Researcher: The target is a phage gp6-like head-tail connector protein from Acinetobacter: MPLTVNDVLEKLKFDVDDDTKTYMEFYLEASTEIVQEHVGVKFDPEKKKHQLAIVLLCEYYIKNPAVDKGLQSNGYYLPESVFAILNHDYKPLAI

The starting binder is a nanobody: DVQLQASGGGSVQAGGSLRLSCVASQNISDFFMMGWYRQVPGSQRERVALIFKFGTEYAGSVEGRFTISRDNAKNSIYLQMNNLKPEDSAVYYCRAQIRRRYWGQGTQVTVSS

Backbone model:
Amino acid sequence: MPLTVNDVLEKLKFDVDDDTKTYMEFYLEASTEIVQEHVGVKFDPEKKKHQLAIVLLCEYYIKNPAVDKGLQSNGYYLPESVFAILNHDYKPLAI
Amino acid sequence: DVQLQASGGGSVQAGGSLRLSCVASQNISDFFMMGWYRQVPGSQRERVALIFKFGTEYAGSVEGRFTISRDNAKNSIYLQMNNLKPEDSAVYYCRAQIRRRYWGQGTQVTVSS
């Protein structure tokens, strides 16, 4: 089943009411579109890896009001964790 | 846990103004949402104004008269209430949400004719 706003709120452990849902719907839609643009024709709204990436991207944008960090993909910044989920051959820099 | 301290209520004549303040016990820059709700006895608490990272939302009954704002340096939000009407009389509650919801103790607003 595709992600719902309730799924995202439960996975991120948010308290839920109508106001919370309305604001999270914005993040869910934006994050879904960004993952779709990154993945392209292989995007599957029921695939667990794609769903996990969307949930993590929602949390990233909630916490980062100045969205200028992370790795760029199609003009968007993505956290390394999302990049790694979507591109399993990606290796972050060793330190 | 987040603690919220609401203040700025009081009595005012219709047409007057009040400014409510809500101070959080921690840095508000990471909060998912903050806002103001109000309640009259015997009714459910209703949304007045919400502030998000990317915008604000107002109840239709207060739009154009009330303004919500945020000052991250003071860990505070404000509600500027102009052109007050008797139907604006209520206890006003500050809300914050990181993941859990938190409520302040109300502050009473009373608007006389």
């Amino acid at each position: 089943m595709p992600l719902t706003v309730n799924d995202v709120l439960e996975k991120l452990k948010f308290d839920v009411d109508d106001d919370t849902k309305t604001y999270m719907e914005f993040y869910l839609e934006a994050s879904t579109e960004i993952v779709q643009e990154h993945v392209g024709v292989k995007f599957d709204p029921e695939k667990k890896k794609h769903q996990l990436a969307i949930v993590l991207l929602c949390e990233y944008y909630i916490k980062n009001p100045a969205v200028d960090k992370g790795l760029q993909s199609n003009g968007y910044y993505l956290p390394e964790s999302v990049f790694a989920i979507l591109n399993h051959d990606y290796k972050p820099l060793a330190i | 846990d987040v603690q919220l301290q609401a203040s700025g209520g009081g009595s005012v004549q219709a047409g007057g103004s009040l400014r409510l303040s809500c101070v959080a016990s921690q840095n508000i820059s990471d909060f998912f949402m903050m806002g103001w709700y109000r309640q009259v006895p015997g009714s459910q608490r209703e949304r007045v104004a919400l502030i998000f990272k990317f915008g604000t939302e107002y109840a239709g009954s207060v739009e154009g008269r009330f303004t919500i704002s945020r000052d991250n340096a003071k860990n505070s939000i404000y509600l500027q209430m102009n052109n007050l009407k008797p139907e604006d009389s209520a206890v006003y509650y500050c809300r914050a949400q990181i993941r859990r919801r938190y409520w302040g103790q109300g502050t009473q607003v009373t608007v006389s004719s």

Where do they meet?

Modeller: The target offers an aromatic helical face around Y23, F26 and Y27, an acidic stretch at D15, D17 and D19, and a neighbouring segment from E59 to P65. The binder's CDR1 and CDR2 cover the aromatics, while CDR3 and nearby framework meet the acids. Numbering is sequential along each chain, with no antibody scheme. All structures and binding effects here are model predictions, and experiments might disagree.

Researcher: The first mutant combines F52W and R99K. In CDR2, F52 rests against target Y23. In CDR3, R99 touches target F14, pairs with E59 and bonds to the L12 and D15 backbone.

Modeller: The pair is expected to enhance affinity and becomes the working design. W52 extends across target Y23, F26 and Y27, while K99 keeps the arginine's contacts and adds K13. Binder K53 shifts its hydrogen bonding from the target backbone at I62 to Y61 and N64. Broader aromatic coverage plausibly helps, though neither edit is isolated.

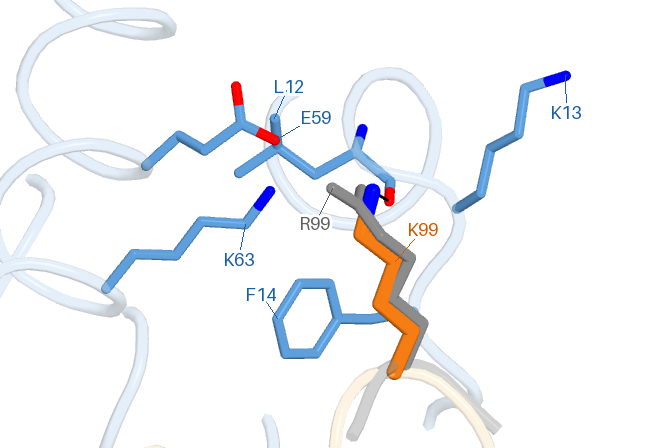
R99K beside target L12, K13, F14, E59 and K63, with the old side chain gray, the new one orange and target residues blue. In every panel, a dashed line is a polar contact in that particular model; only those that persist from model to model count as bonds in the text.

Researcher: What about F54W? That CDR2 phenylalanine lies against target F26 and Y27.

Modeller: Affinity is expected to stay about the same, so F54 remains. Tryptophan still touches F26 and now hydrogen-bonds to Y27, but binder K53 loses its bond to target N64. These changes may cancel.

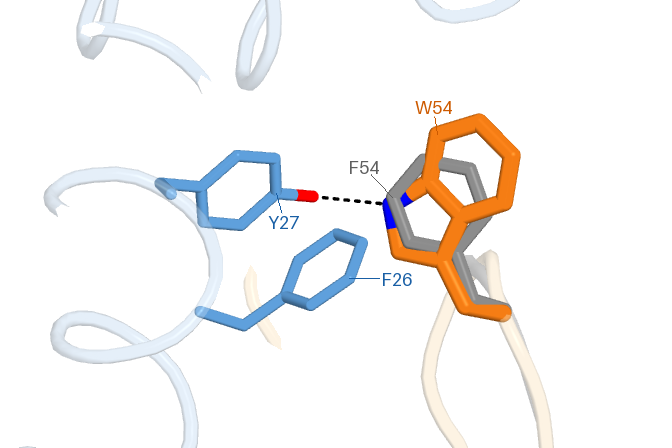
F54W beside target F26 and Y27.

Researcher: And R100G, at a CDR3 arginine that leans on target D15?

Modeller: This is expected to reduce affinity sharply, and the complex cannot be placed reliably. One modest contact hardly explains that; perhaps glycine makes the loop too flexible to position its neighbours.

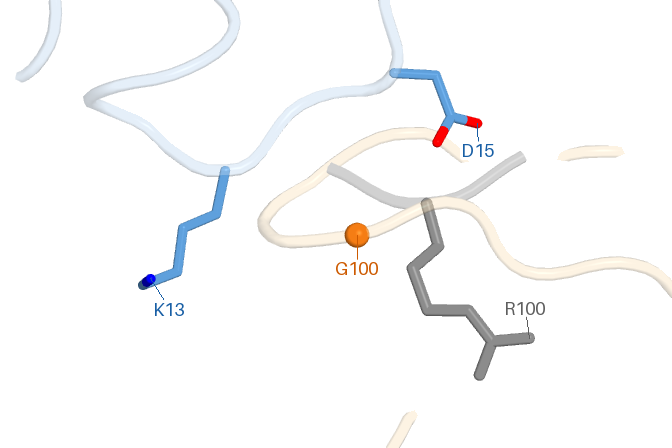
R100G near target K13 and D15.

Researcher: Take F32A with F54Y. In CDR1, F32 nestles among target F14, T20, Y23, M24, Y27 and I62; F54 meets F26 and Y27.

Modeller: A large reduction in affinity is expected, with no dependable binding geometry. Alanine would leave that hydrophobic pocket mostly empty, which makes it the likelier cause, although the edits come together.

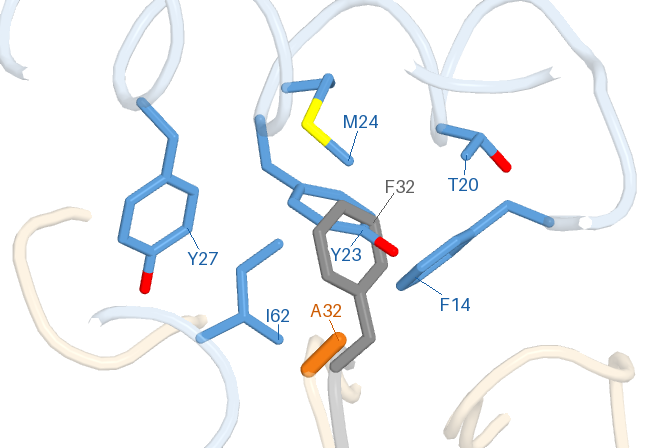
F32A among target F14, T20, Y23, M24, Y27 and I62.

Researcher: How do L50W and R95L fare? L50 in CDR2 touches target D19 and Y23. R95 in CDR3 forms a salt bridge with D17 and a hydrogen bond with T20.

Modeller: They are expected to reduce affinity greatly. W50 contacts and hydrogen-bonds to Y23, but L95 only grazes D19. Binder R101 gains a salt bridge to D19, apparently too little compensation. Removing a positive charge beside these acids may be costly, as may the bulk at 50.

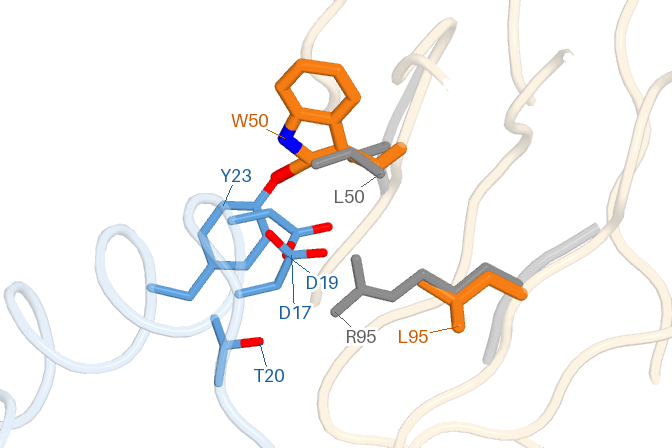
L50W and R95L beside target D17, D19, T20 and Y23.

Researcher: Consider S29D and F54V. S29 in CDR1 has no lasting target contact, while F54 covers target F26 and Y27.

Modeller: This mutant is expected to reduce affinity. D29 also finds no partner, V54 reaches only F26, and binder K53 loses its bonds to the target backbone. Valine may be too short to span both rings.

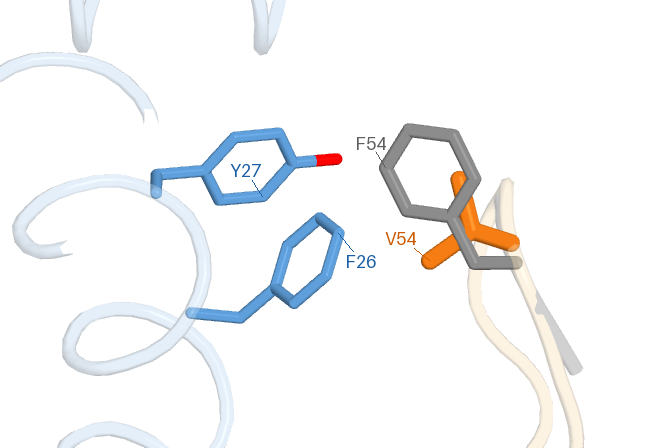
F54V beside target F26 and Y27.

Researcher: Suppose CDR2 takes W52F, K53W and F54M. W52 and F54 share the target's aromatic face, and K53 bonds to its Y61 and N64 backbone.

Modeller: Reduced affinity is expected. F52 retains only Y23, and M54 only F26. W53 lies against Y27 and P65 but makes neither backbone bond. Thinner aromatic coverage and lost hydrogen bonds could both contribute.

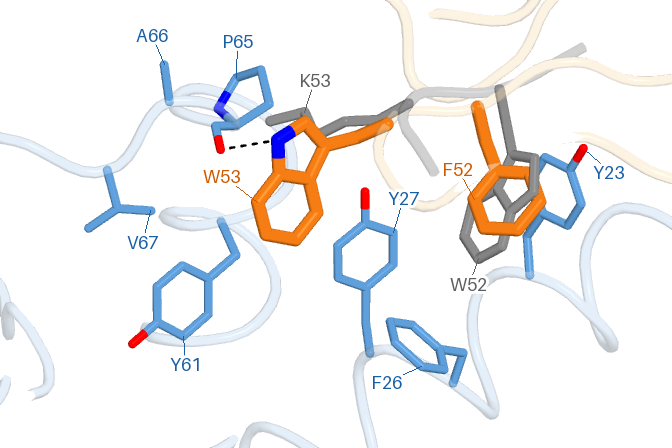
K53W and W52F near target Y23, F26, Y27, Y61 and P65.

Researcher: What of L50M with R95P? The leucine meets target D19 and Y23, the arginine D17 and T20.

Modeller: The combination is expected to reduce affinity substantially. M50 merely brushes the leucine's partners, and P95 holds no target contact, although binder R101 picks up D19 and T20. Proline removes the charge and may also distort the base of CDR3.

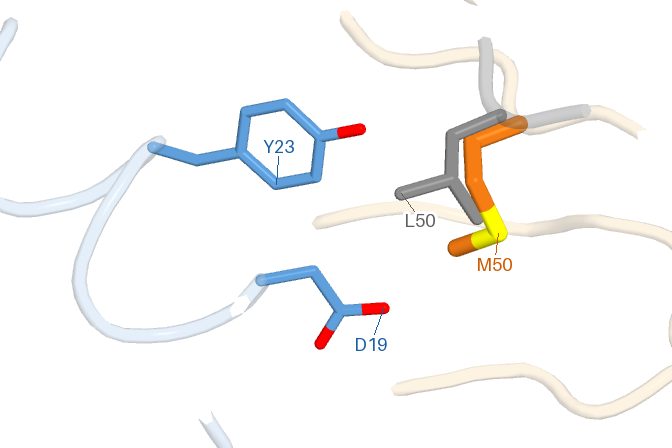
L50M beside target D19 and Y23.

Researcher: M33F changes a CDR1 methionine that touches target D19 and Y23. What happens?

Modeller: It is expected to enhance affinity and joins the working design. F33 keeps both contacts and adds T20. Binder R95 and R101 gain salt bridges to D19 and D15 respectively, while R95 and Q97 give up hydrogen bonds. The rigid ring probably fills this space better and may help align the charges.

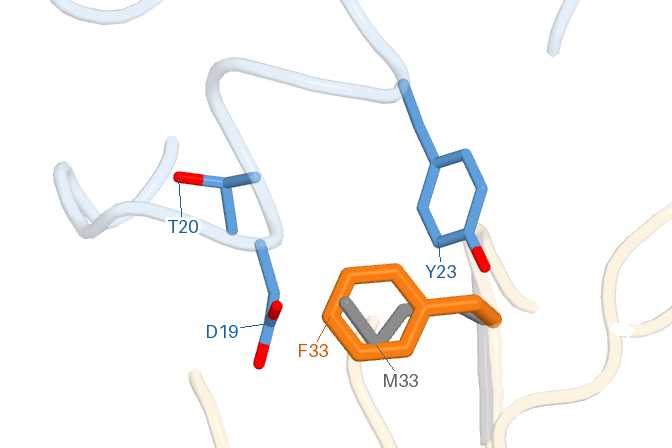
M33F beside target D19, T20 and Y23.

Researcher: And F33Y, where the ring now sits against target D19, T20 and Y23?

Modeller: That is expected to reduce affinity drastically, leaving the binding arrangement uncertain. Only a hydroxyl is added, which suggests there is no room for it, or no partner to offset burying it.

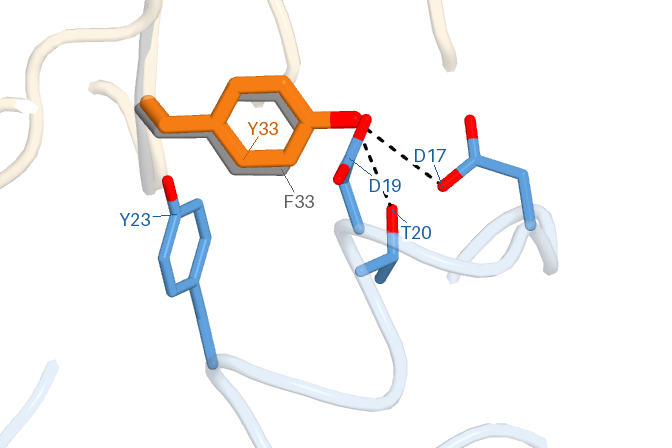
F33Y near target D17, D19, T20 and Y23.

Researcher: Take R95Y, Q97V and K99R, all in CDR3. R95 pairs with target D17 and D19, Q97 touches T20, and K99 engages L12, F14, D15 and E59.

Modeller: The expected result is greatly reduced affinity. Y95 offers a hydrogen bond to D17 in place of the salt bridges. V97 keeps T20, and R99 keeps the lysine's contacts but sits near positively charged target K63. Lost charge at 95 is a recurring suspect, though never isolated.

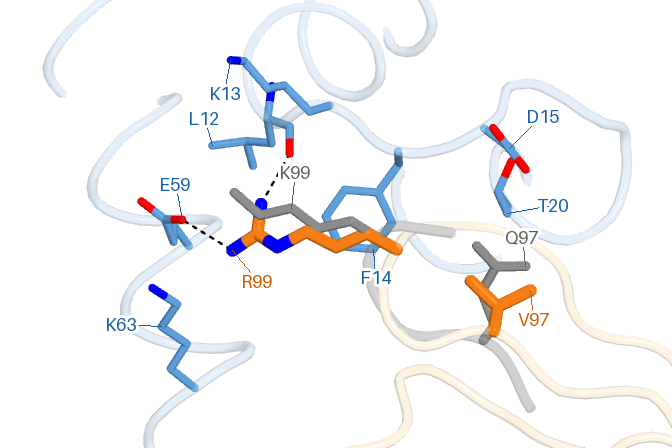
K99R and Q97V near target L12, F14, D15, T20, E59 and K63.

Researcher: How about L50F, E57D and R101H? L50 touches target D19 and Y23, and E57 in CDR2 touches Y23. R101 in CDR3 forms salt bridges with D15 and D17.

Modeller: Together they are expected to reduce affinity markedly. F50 keeps the leucine's partners, and D57 hydrogen-bonds to Y23. H101 still holds D15 but loses the salt bridges, plausibly because histidine is shorter and mostly uncharged. Binder F33 also slips off target T20.

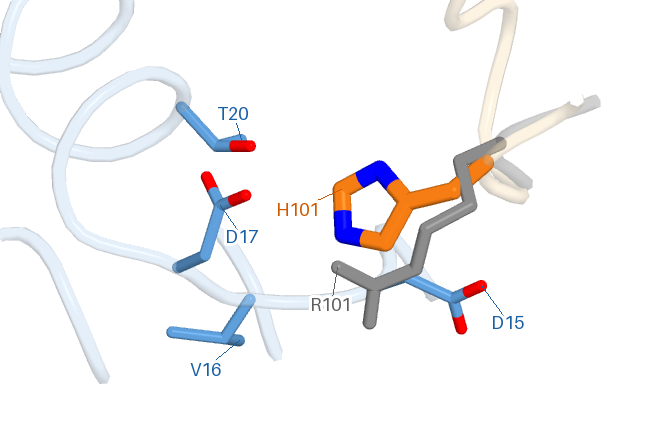
R101H beside target D15, V16, D17 and T20.

Researcher: Consider K53D, R95H and K99Y. K53 meets target Y61, N64 and P65, R95 pairs with D17 and D19, and K99 with E59.

Modeller: A steep reduction in affinity is expected, and no trustworthy arrangement emerges. Stripping positive charges and adding a negative one probably suits this acidic site poorly, but the blame cannot be divided.

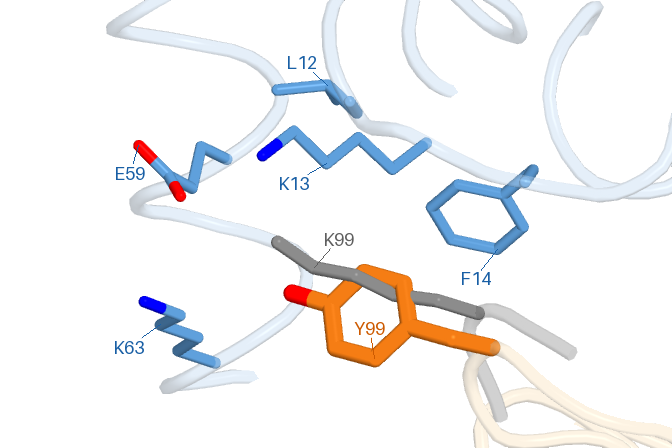
K99Y near target L12, K13, F14, E59 and K63.

Researcher: What about K53Q, E57D and I98L? K53 bonds to the target's Y61 and N64 backbone and touches P65. E57 rests on Y23, and I98 in CDR3 grazes F14.

Modeller: This set is expected to enhance affinity and is carried into the working design. Q53 trades the N64 bond for one to Y27, D57 adds a hydrogen bond to Y23, and L98 still only grazes F14. Binder Q97 also bonds to target D15. Engaging the tyrosines with polar groups may explain the gain, though no edit earns individual credit.

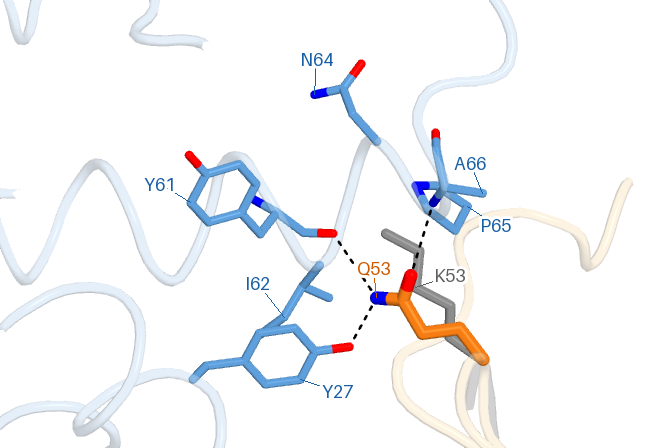
K53Q beside target Y27, Y61, N64 and P65.

Researcher: Suppose we take F33L, Q53N and L98W. F33 touches target D19, T20 and Y23, Q53 meets Y27, Y61 and P65, and L98 skims F14.

Modeller: That mutant is expected to reduce affinity. L33 loses T20, N53 moves its backbone partner from Y61 to I62, and binder R101 loses its D15 salt bridge. W98 reaches target I62 and K63, but that may not offset a poorer fit at 33.

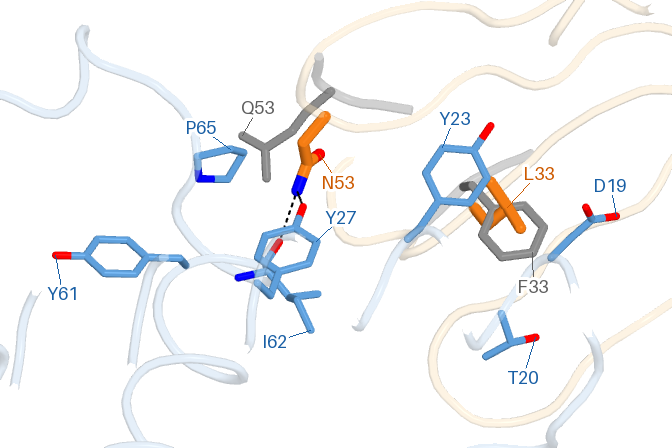
Q53N and F33L near target D19, T20, Y23, Y27, Y61 and I62.

Researcher: And Q97N with R100Y? Q97 bonds to target D15 and touches T20, while R100 now only brushes D15.

Modeller: These edits are expected to reduce affinity. Y100 settles against D15, but N97 loses the hydrogen bond and scarcely reaches T20. Shortening the amide or removing a charge near the acids could be responsible.

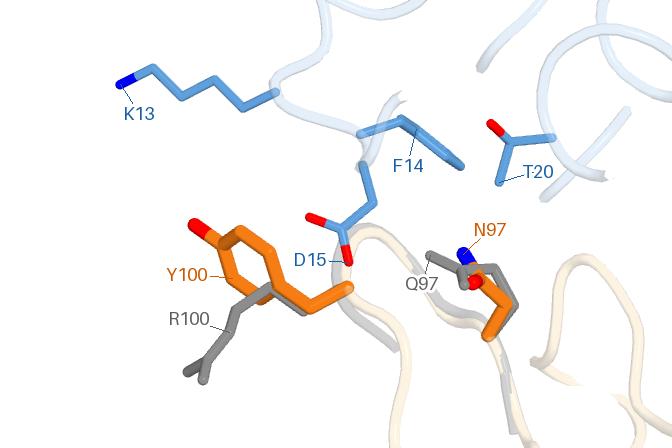
Q97N and R100Y near target K13, F14, D15 and T20.

Researcher: What do F54Y and R100K do? F54 lies against target F26 and Y27, and R100 grazes D15.

Modeller: They are expected to leave affinity essentially unchanged, so the working design stands. Y54 keeps both contacts and adds target D68, while K100 stays marginal. Preserving the ring and the charge seems sufficient. This also points toward F32A as the problem in the earlier F54Y mutant.

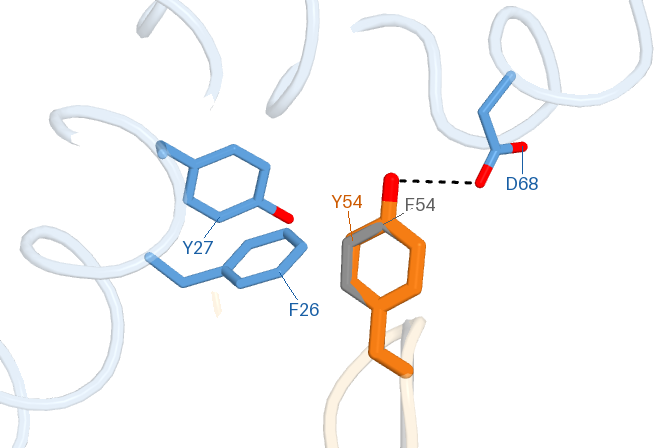
F54Y beside target F26, Y27 and D68.

Researcher: Take S29H, F33V and R101T. S29 now skims target P65, F33 meets D19, T20 and Y23, and R101 pairs with D15 and D17.

Modeller: They are expected to reduce affinity severely. H29 remains peripheral, V33 retains only Y23, and T101 keeps just its backbone hydrogen bond to D15. Lost packing and lost salt bridges probably both matter.

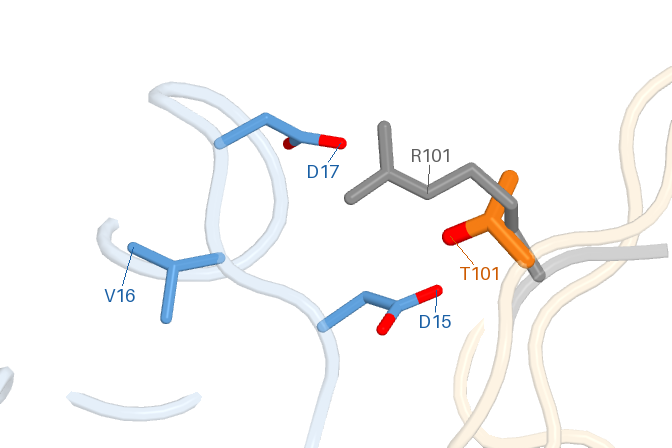
R101T beside target D15, V16 and D17.

Researcher: Which design comes out best overall?

Modeller: The working design carrying M33F, F52W, K53Q, E57D, I98L and R99K. It is expected to enhance affinity greatly over the start, and its interface is predicted with confidence. Its sequence is: DVQLQASGGGSVQAGGSLRLSCVASQNISDFFFMGWYRQVPGSQRERVALIWQFGTDYAGSVEGRFTISRDNAKNSIYLQMNNLKPEDSAVYYCRAQLKRRYWGQGTQVTVSS

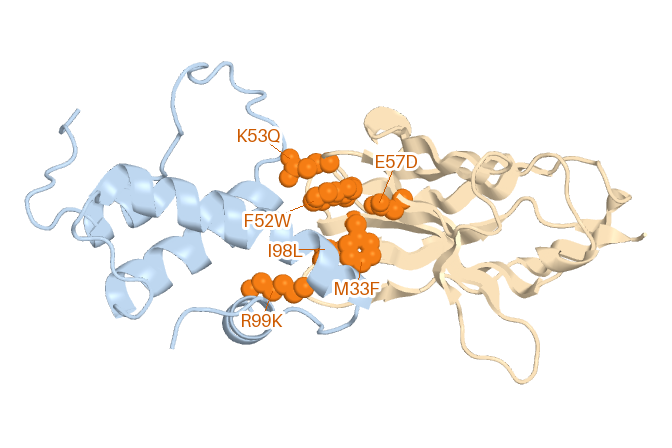
The whole final complex, with the target pale blue, the binder pale orange and side chains differing from the start as orange spheres.

Researcher: So what does this target want from a binder?

Modeller: The predictions favor aromatic coverage of its helical face: binder F32 in the hydrophobic pocket, F33 against target T20 and Y23, W52 across Y23, F26 and Y27, and an aromatic ring at 54. Polar Q53 and D57 suit the target's tyrosines, and Q97 reaches its D15.

They also favor positive charges facing the acids: binder R95 and R101 for target D15, D17 and D19, and K99 for E59. Framework Y37 and R47 hold target D19 too, though neither is varied.

The clearest things to avoid are tyrosine at binder position 33 and glycine at 100. Shrinking 32, 33 or 54, replacing L50, or removing the charge at 95 or 101 also looks unfavorable, although that evidence comes from combined edits.